User: What surface does this nanobody cover on its target, a contact-dependent growth inhibition system immunity protein from Actinomycetes?

Target: MTAAPDPRRSVEQLTRSHWPDPPPGATRLVTVAHALRRRPVGELTVEQLRLLIGQRIDLPHLLPLALRVLRADPLAEGDLYPGDLLAAVLRCTAEDWSGCPGAEAEVRELARTSGIRP

Starting nanobody: QVQLQESGGGVVGPGGSLRLACAFSGRTDEIYAVAWFRQTPGEERDFVAAINLIGESTSYGDFVEGRFTITRDNAKNTVNLQMNFLKPEDTADYYCAAFVRDPDGQKKRYWGQGTQVTVSS

Predicted complex (target, then binder):
């Protein structure tokens, strides 16, 4: 269904949604999330995908990218532990999946067949 | 194959300390990371701490707040979790997991059977 986004484009470009600069005193998480929205999606690391998906940022474009990573390596690791990206994706709710038809079923099947269960 | 056995759980008062151990046996030379998780009844399993056995980098869940330390004891084939300043909310079953990469590059995760930690209020 959804083709992978052009890896040279950022979340900001793909969504055509420009966030104002972070407010003074913003937490590190908020500041990092704003910066990551301006990076080309092809340059996002496993940890950066985990962070953005954990914050529910631009799931329609980022979940397909995370799925590509997880298909190749279900134990792909950000900064915490092997499989932390898969864990973040599995925490998505039914509302989160509504923009990504079929993605929930694929992720759960991938977790089941790889022997990695929440 | 890899087998894990947790130990060191028990009952302690608030502010107390416990030291958990995860002993592994079997094909232990293929383990590249070890992690601790915890679970309370009716809740999802929470990440506690991990250690990468190649470079020995460590990571911790946010709720740890510097109170726990994960270490490796190569001589005993164990990974330990030192838990200080324990709070009632730390009450849970604690599980270790070993992450294995076999010679074909396939990754697997093995679980221990758990050890109970109870912090009485």
């Amino acid at each position: 269904m959804t083709a992978a986004p052009d890896p040279r484009r950022s979340v900001e470009q793909l969504t055509r949604s420009h966030w104002p600069d972070p407010p003074p005193g913003a937490t590190r998480l908020v500041t990092v999330a704003h910066a990551l929205r301006r990076r080309p999606v092809g340059e996002l690391t496993v940890e950066q995908l985990r962070l953005l998906i954990g914050q529910r940022i631009d799931l329609p474009h980022l979940l397909p990218l995370a799925l590509r990573v997880l298909r190749a390596d279900p134990l792909a690791e950000g900064d915490l532990y092997p499989g932390d990206l898969l864990a973040a994706v599995l925490r998505c709710t039914a509302e989160d999946w509504s923009g990504c038809p079929g993605a929930e079923a694929e992720v759960r099947e991938l977790a089941r067949t790889s022997g990695i269960r929440p | 194959q890899v087998q894990l056995q947790e130990s060191g759980g028990g009952v302690v008062g608030p502010g107390g300390s416990l030291r958990l151990a995860c002993a592994f046996s079997g094909r232990t030379d293929e383990i590249y990371a070890v992690a601790w998780f915890r679970q309370t009844p009716g809740e999802e399993r929470d990440f506690v701490a991990a250690i990468n056995l190649i470079g020995e980098s460590t990571s911790y869940g946010d709720f740890v707040e510097g109170r726990f330390t994960i270490t490796r004891d190569n001589a005993k084939n164990t990974v330990n979790l030192q838990m200080n300043f324990l709070k009632p909310e730390d009450t849970a079953d604690y599980y270790c997991a070993a992450f294995v990469r076999d010679p074909d590059g396939q990754k697997k995760r093995y679980w221990g059977q758990g050890t109970q930690v109870t912090v009485s209020s």

Advisor: It covers a loop running from target D73 to P82, with L75, L80 and Y81 offering hydrophobic surface, and reaches I116 and R117 near the target's C-terminus. Numbering is sequential along each chain, not an antibody scheme. All structures and outcomes here are computed, not measured.

User: Suppose someone swaps F99P/R109K into the nanobody. Is that an upgrade for binding?

Advisor: No, a large predicted downgrade. In CDR3, F99 rests against target L75 and P82, while R109 lies on target I116 and hydrogen-bonds to the backbone of target R117. The candidate has no reliable pose. Proline may disturb the loop, but neither mutation is tested alone.

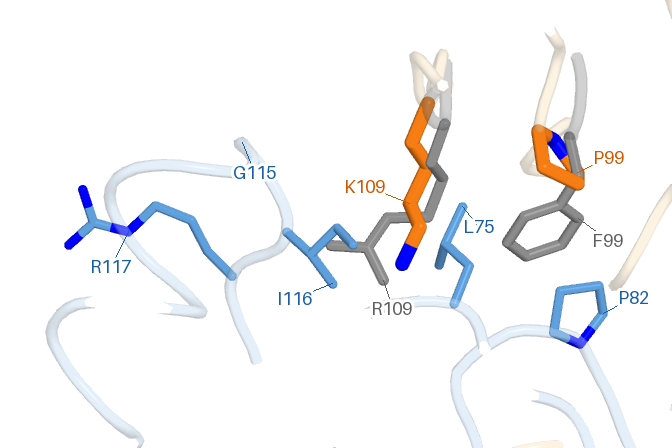
F99P/R109K is overlaid on the earlier pose near target L75, P82, I116 and R117, with old side chains gray, new ones orange and target residues blue. In every panel, a dashed line is a polar contact in that particular model; the description keeps to bonds found in a majority of the models.

User: Predict the consequence of Y32G/K108G for target engagement.

Advisor: Probably much weaker engagement than the start. Y32 in CDR1 covers target P82, and K108 in CDR3 grazes target L75. Two glycines remove those side chains and may loosen both loops, and no dependable placement emerges.

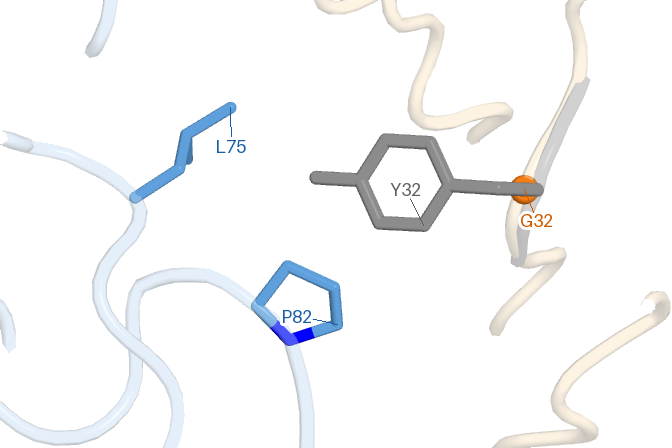
Y32G is overlaid on the earlier pose beside target L75 and P82.

User: Identify the impact of A33D/S59Y on binding strength.

Advisor: Predicted strength falls sharply. A33 in CDR1 touches target P82, and S59 in CDR2 sits against target L80, hydrogen-bonding to its backbone. The docking becomes uncertain, perhaps because these snug positions cannot take a charge or a large ring.

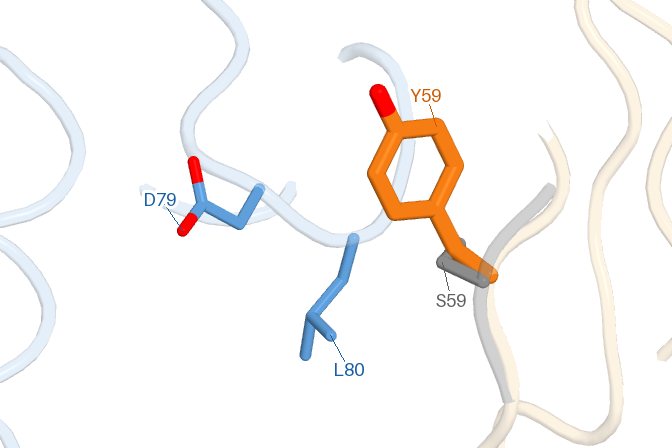
S59Y is overlaid on the earlier pose beside target D79 and L80.

User: Would the binder bind better or worse after G55D/Q106I?

Advisor: Neither, it is predicted to be similar. Position 55 in CDR2 and position 106 in CDR3 make no lasting target contact before or after. Binder R109 adds a hydrogen bond to the target I116 backbone, but the start remains the running best.

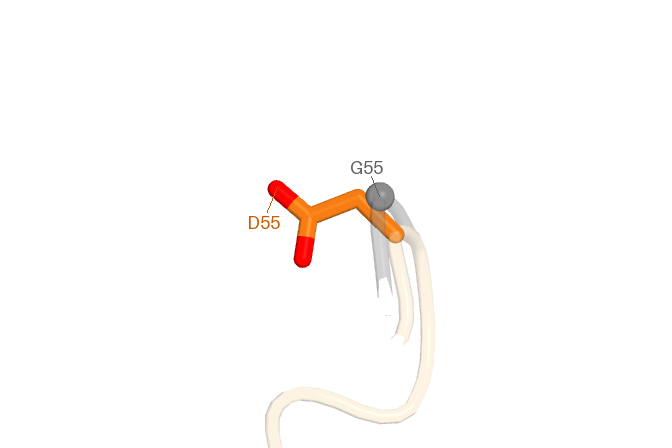
G55D is shown with no target residue close enough to draw.

User: Suppose L53F/S57K goes in. Is that an upgrade?

Advisor: Yes, a predicted upgrade, and both mutations carry forward in the new running best. In CDR2, S57 has no steady partner, whereas K57 forms a salt bridge with target D79 and a hydrogen bond to its backbone. Position 53 stays out of contact. Binder N52 also gains a hydrogen bond to target E77, and binder R109 one to the target G115 backbone. A positive charge plausibly suits this acidic stretch, though F53 could contribute indirectly.

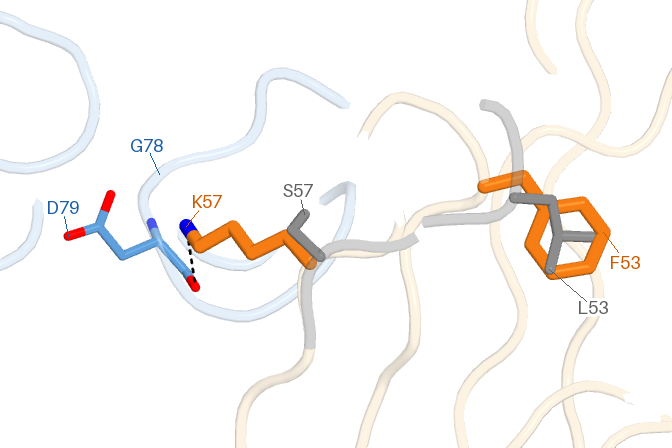
L53F/S57K is shown near target G78 and D79.

User: Predict what K57N/K107R does to engagement.

Advisor: Probably weaker engagement than the running best. N57 gives up both links to target D79, and binder N52 loses its bond to target E77. In CDR3, R107 keeps the lysine's salt bridge with target D73 and its contact with target L75, so the CDR2 losses seem the likelier cause.

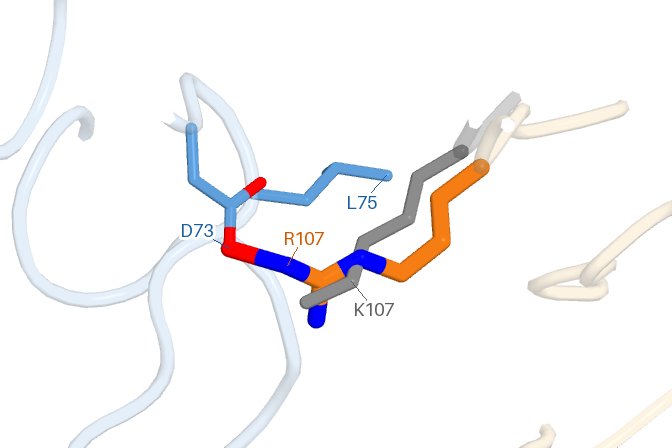
K107R is shown beside target D73 and L75.

User: What is the impact of Y32V/N52T on binding strength?

Advisor: It decreases greatly in the prediction. The mutations replace the ring lying on target P82 and the amide bonded to target E77 with short, branched side chains. These may not reach as far, and no trustworthy pose remains.

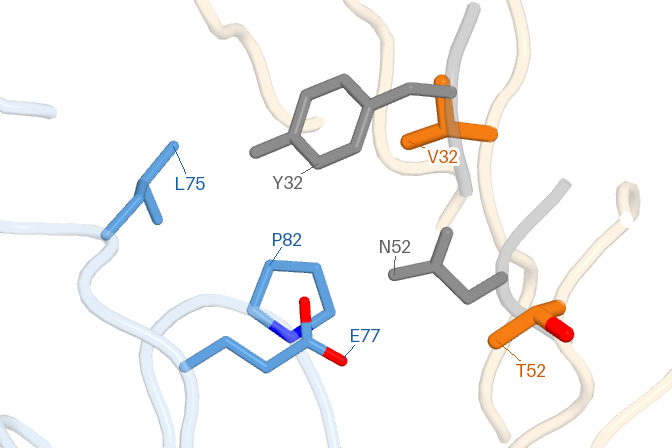
Y32V/N52T is shown with target L75, E77 and P82.

User: Would binding be better or worse after K108R/R109A?

Advisor: Better, by prediction, so this candidate becomes the running best. Where K108 only brushes target L75, R108 hydrogen-bonds to the target T113 backbone. A109 gives up the arginine's bonds to the backbone of target G115 and I116, instead pairing backbone to backbone with target S114 and resting on G115.

The framework joins in: binder W111 bonds to the target G115 backbone and lies on target P118, while binder E44 forms a salt bridge with target R91. Binder F99 loses target L75. The target's C-terminal segment seems to settle differently against the nanobody, though neither mutation can take sole credit.

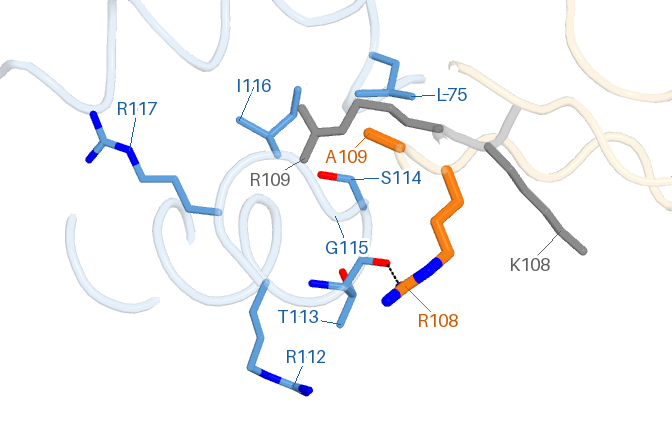
K108R/R109A is shown along target R112 to R117.

User: Suppose someone tries R108P/A109S. An upgrade?

Advisor: No, a steep downgrade is expected. P108 loses the bond to target T113 and hardly reaches target S114, although S109 keeps the backbone pairing and adds hydrogen bonds to target S114 and G115. Binder W111 shifts from target P118 to R117, and binder R45 nears that same positive residue. Proline may strain the binder's backbone here.

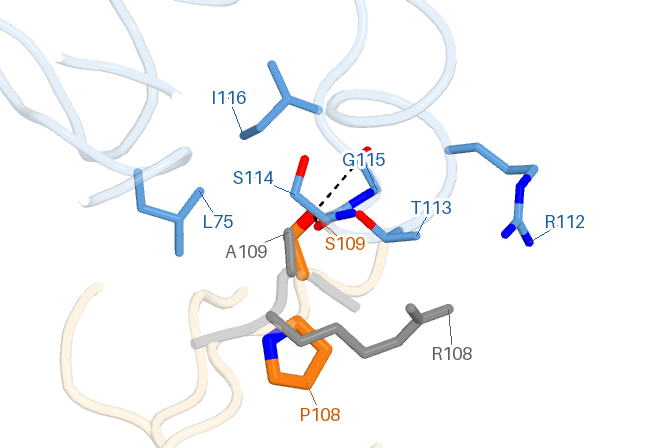
R108P/A109S is shown along target R112 to I116.

User: Predict the consequence of N52Y/F99W.

Advisor: Probably no change in engagement. In the running best, N52 now only skims target E77, whereas Y52 hydrogen-bonds to it and touches target P82. W99 extends the phenylalanine's contact with target P82 to L75, Y81 and I116, and bonds to the P82 backbone. Both rings fit, but the added contacts bring no evident gain, and neither is kept.

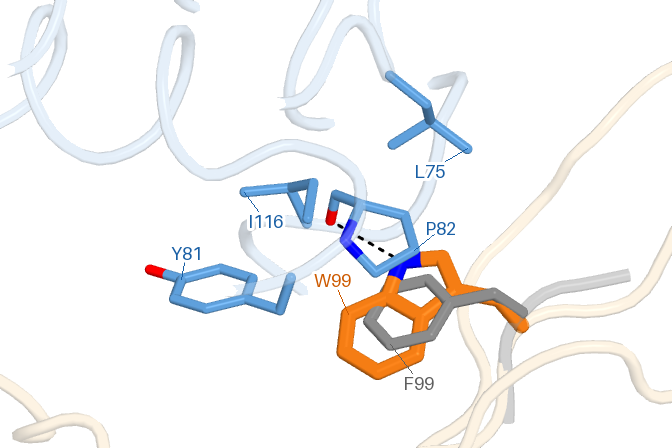
F99W is shown among target L75, Y81, P82 and I116.

User: Identify the impact of S59E/F99V.

Advisor: Computed binding strength drops heavily, and the pose becomes unreliable. Glutamate replaces the serine bonded to the target L80 backbone, bringing negative charge near target D79. Valine offers less surface to target P82 than phenylalanine does. Either could be responsible.

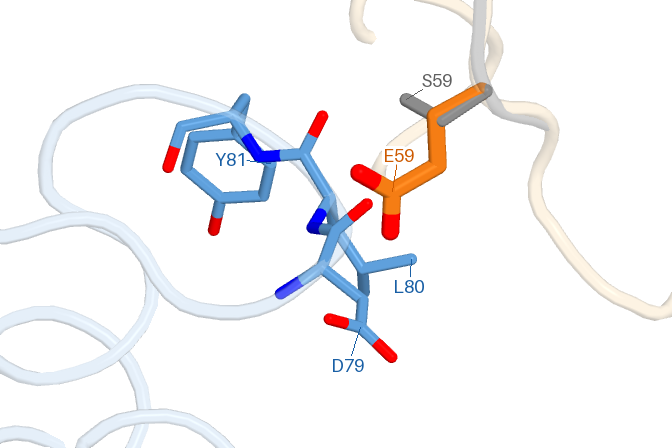
S59E is overlaid on the earlier pose beside target D79, L80 and Y81.

User: Better or worse after Y32G/R108Y?

Advisor: Worse, the prediction suggests. G32 no longer touches target P82, and Y108 trades the hydrogen bond to target T113 for glancing contacts with target L75, T113 and S114. Every candidate lacking Y32 has fared poorly, which suggests its ring matters, although a second mutation is always present.

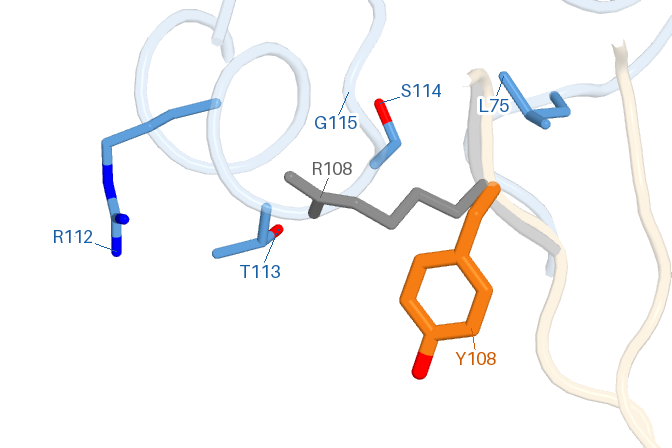
R108Y is shown near target L75 and R112 to G115.

User: Suppose F99M/A109Q is swapped in. Is that an upgrade?

Advisor: No, more of a wash in the model, and it is not carried forward. M99 keeps target P82 and adds L75. Q109 retains the backbone pairing with target S114, touches target L75 and I116, and bonds to the target P82 backbone, so alanine's small size appears unnecessary. Binder W111 and R45 shift toward target R117 as with R108P/A109S, so those shifts alone are unlikely to explain that loss.

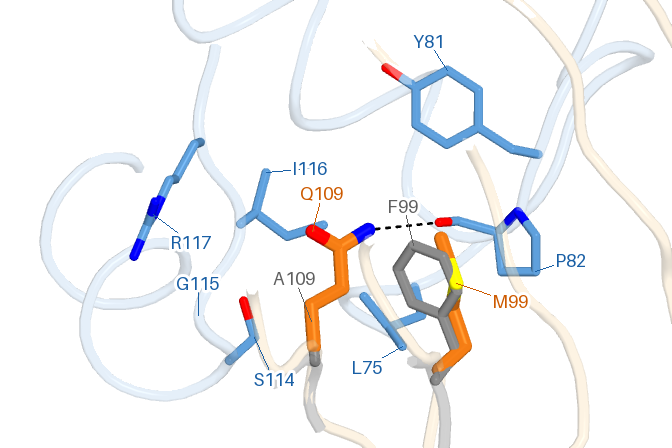
F99M/A109Q is shown among target L75, P82, S114 and I116.

User: What do you predict for engagement with S59V/F99N?

Advisor: Probably far weaker engagement. Valine lacks the hydroxyl that can bond to the target L80 backbone, and asparagine puts a small polar group where phenylalanine covers target P82. No convincing pose results, and the blame cannot be divided.

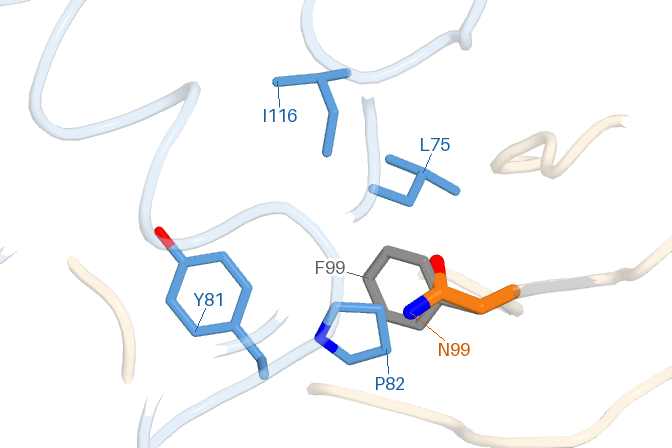
F99N is overlaid on the earlier pose among target L75, Y81, P82 and I116.

User: Identify the impact of N52A/R108L on binding strength.

Advisor: Predicted strength is essentially unaffected, so the running best stands. A52 drops a marginal contact with target E77, and L108 leans on target S114 instead of bonding to T113. The salt bridge from binder E44 to target R91 also goes. These polar contacts therefore look dispensable.

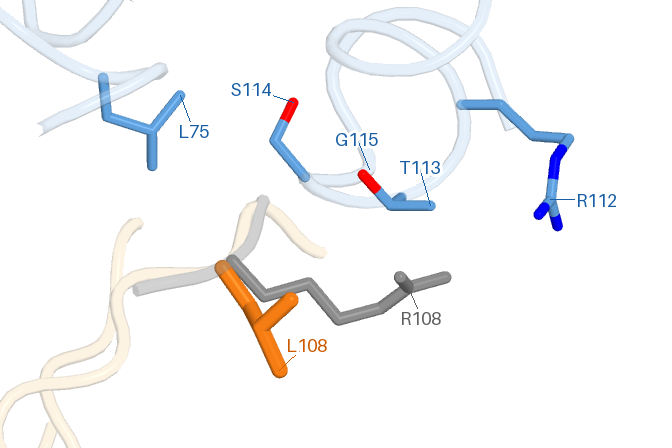
N52A/R108L is shown near target L75 and R112 to G115.

User: Would it bind better or worse after A35R/A50Q?

Advisor: Much worse, as modelled. A35 in CDR1 lightly touches target Y81, and A50 in CDR2 does the same with target L80 and Y81. Long polar side chains probably crowd this hydrophobic patch, and the candidate finds no credible placement.

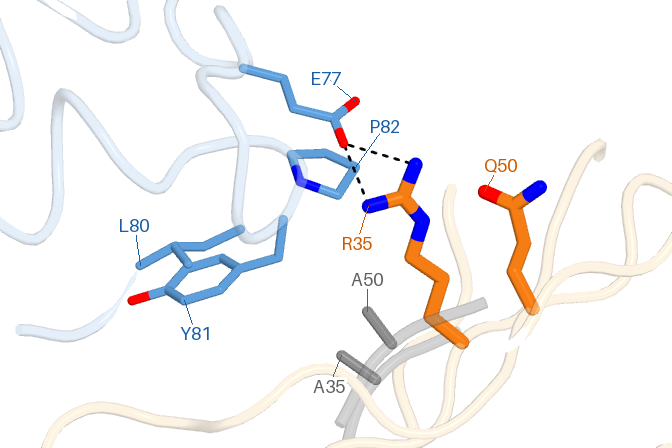
A35R/A50Q is overlaid on the earlier pose near target E77, L80, Y81 and P82.

User: Which design is best overall?

Advisor: The one carrying L53F/S57K/K108R/R109A, predicted to bind far better than the start, with a confidently modelled interface. Binder E44 pairs with target R91 and R117 there, but the link from binder K57 to target D79 is not among its main contacts.

Final nanobody: QVQLQESGGGVVGPGGSLRLACAFSGRTDEIYAVAWFRQTPGEERDFVAAINFIGEKTSYGDFVEGRFTITRDNAKNTVNLQMNFLKPEDTADYYCAAFVRDPDGQKRAYWGQGTQVTVSS

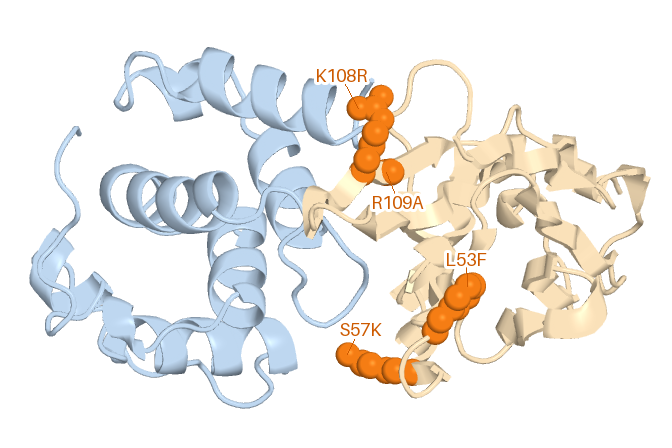
The final complex shows the target in pale blue, the binder in pale orange and the side chains that differ from the start as orange spheres.

User: What does this target want from a binder?

Advisor: The predictions favor hydrophobic cover for target L80, Y81 and P82, supplied by binder Y32, A33, F37, F47 and a sizeable side chain at 99, whether phenylalanine, tryptophan or methionine. They favor serine at binder 59 for the target L80 backbone, a positive residue at 107 for target D73, and possibly lysine at 57. Along the target's C-terminal segment, they favor backbone pairing between binder 109 and target S114, with binder W111 alongside; arginine or leucine serves at 108, and alanine or glutamine at 109.

Since the mutations come in pairs, the cautions are inferences: avoid proline at binder 99 or 108, short side chains at 32 or 99, replacing S59, and bulk or charge at 33, 35 and 50.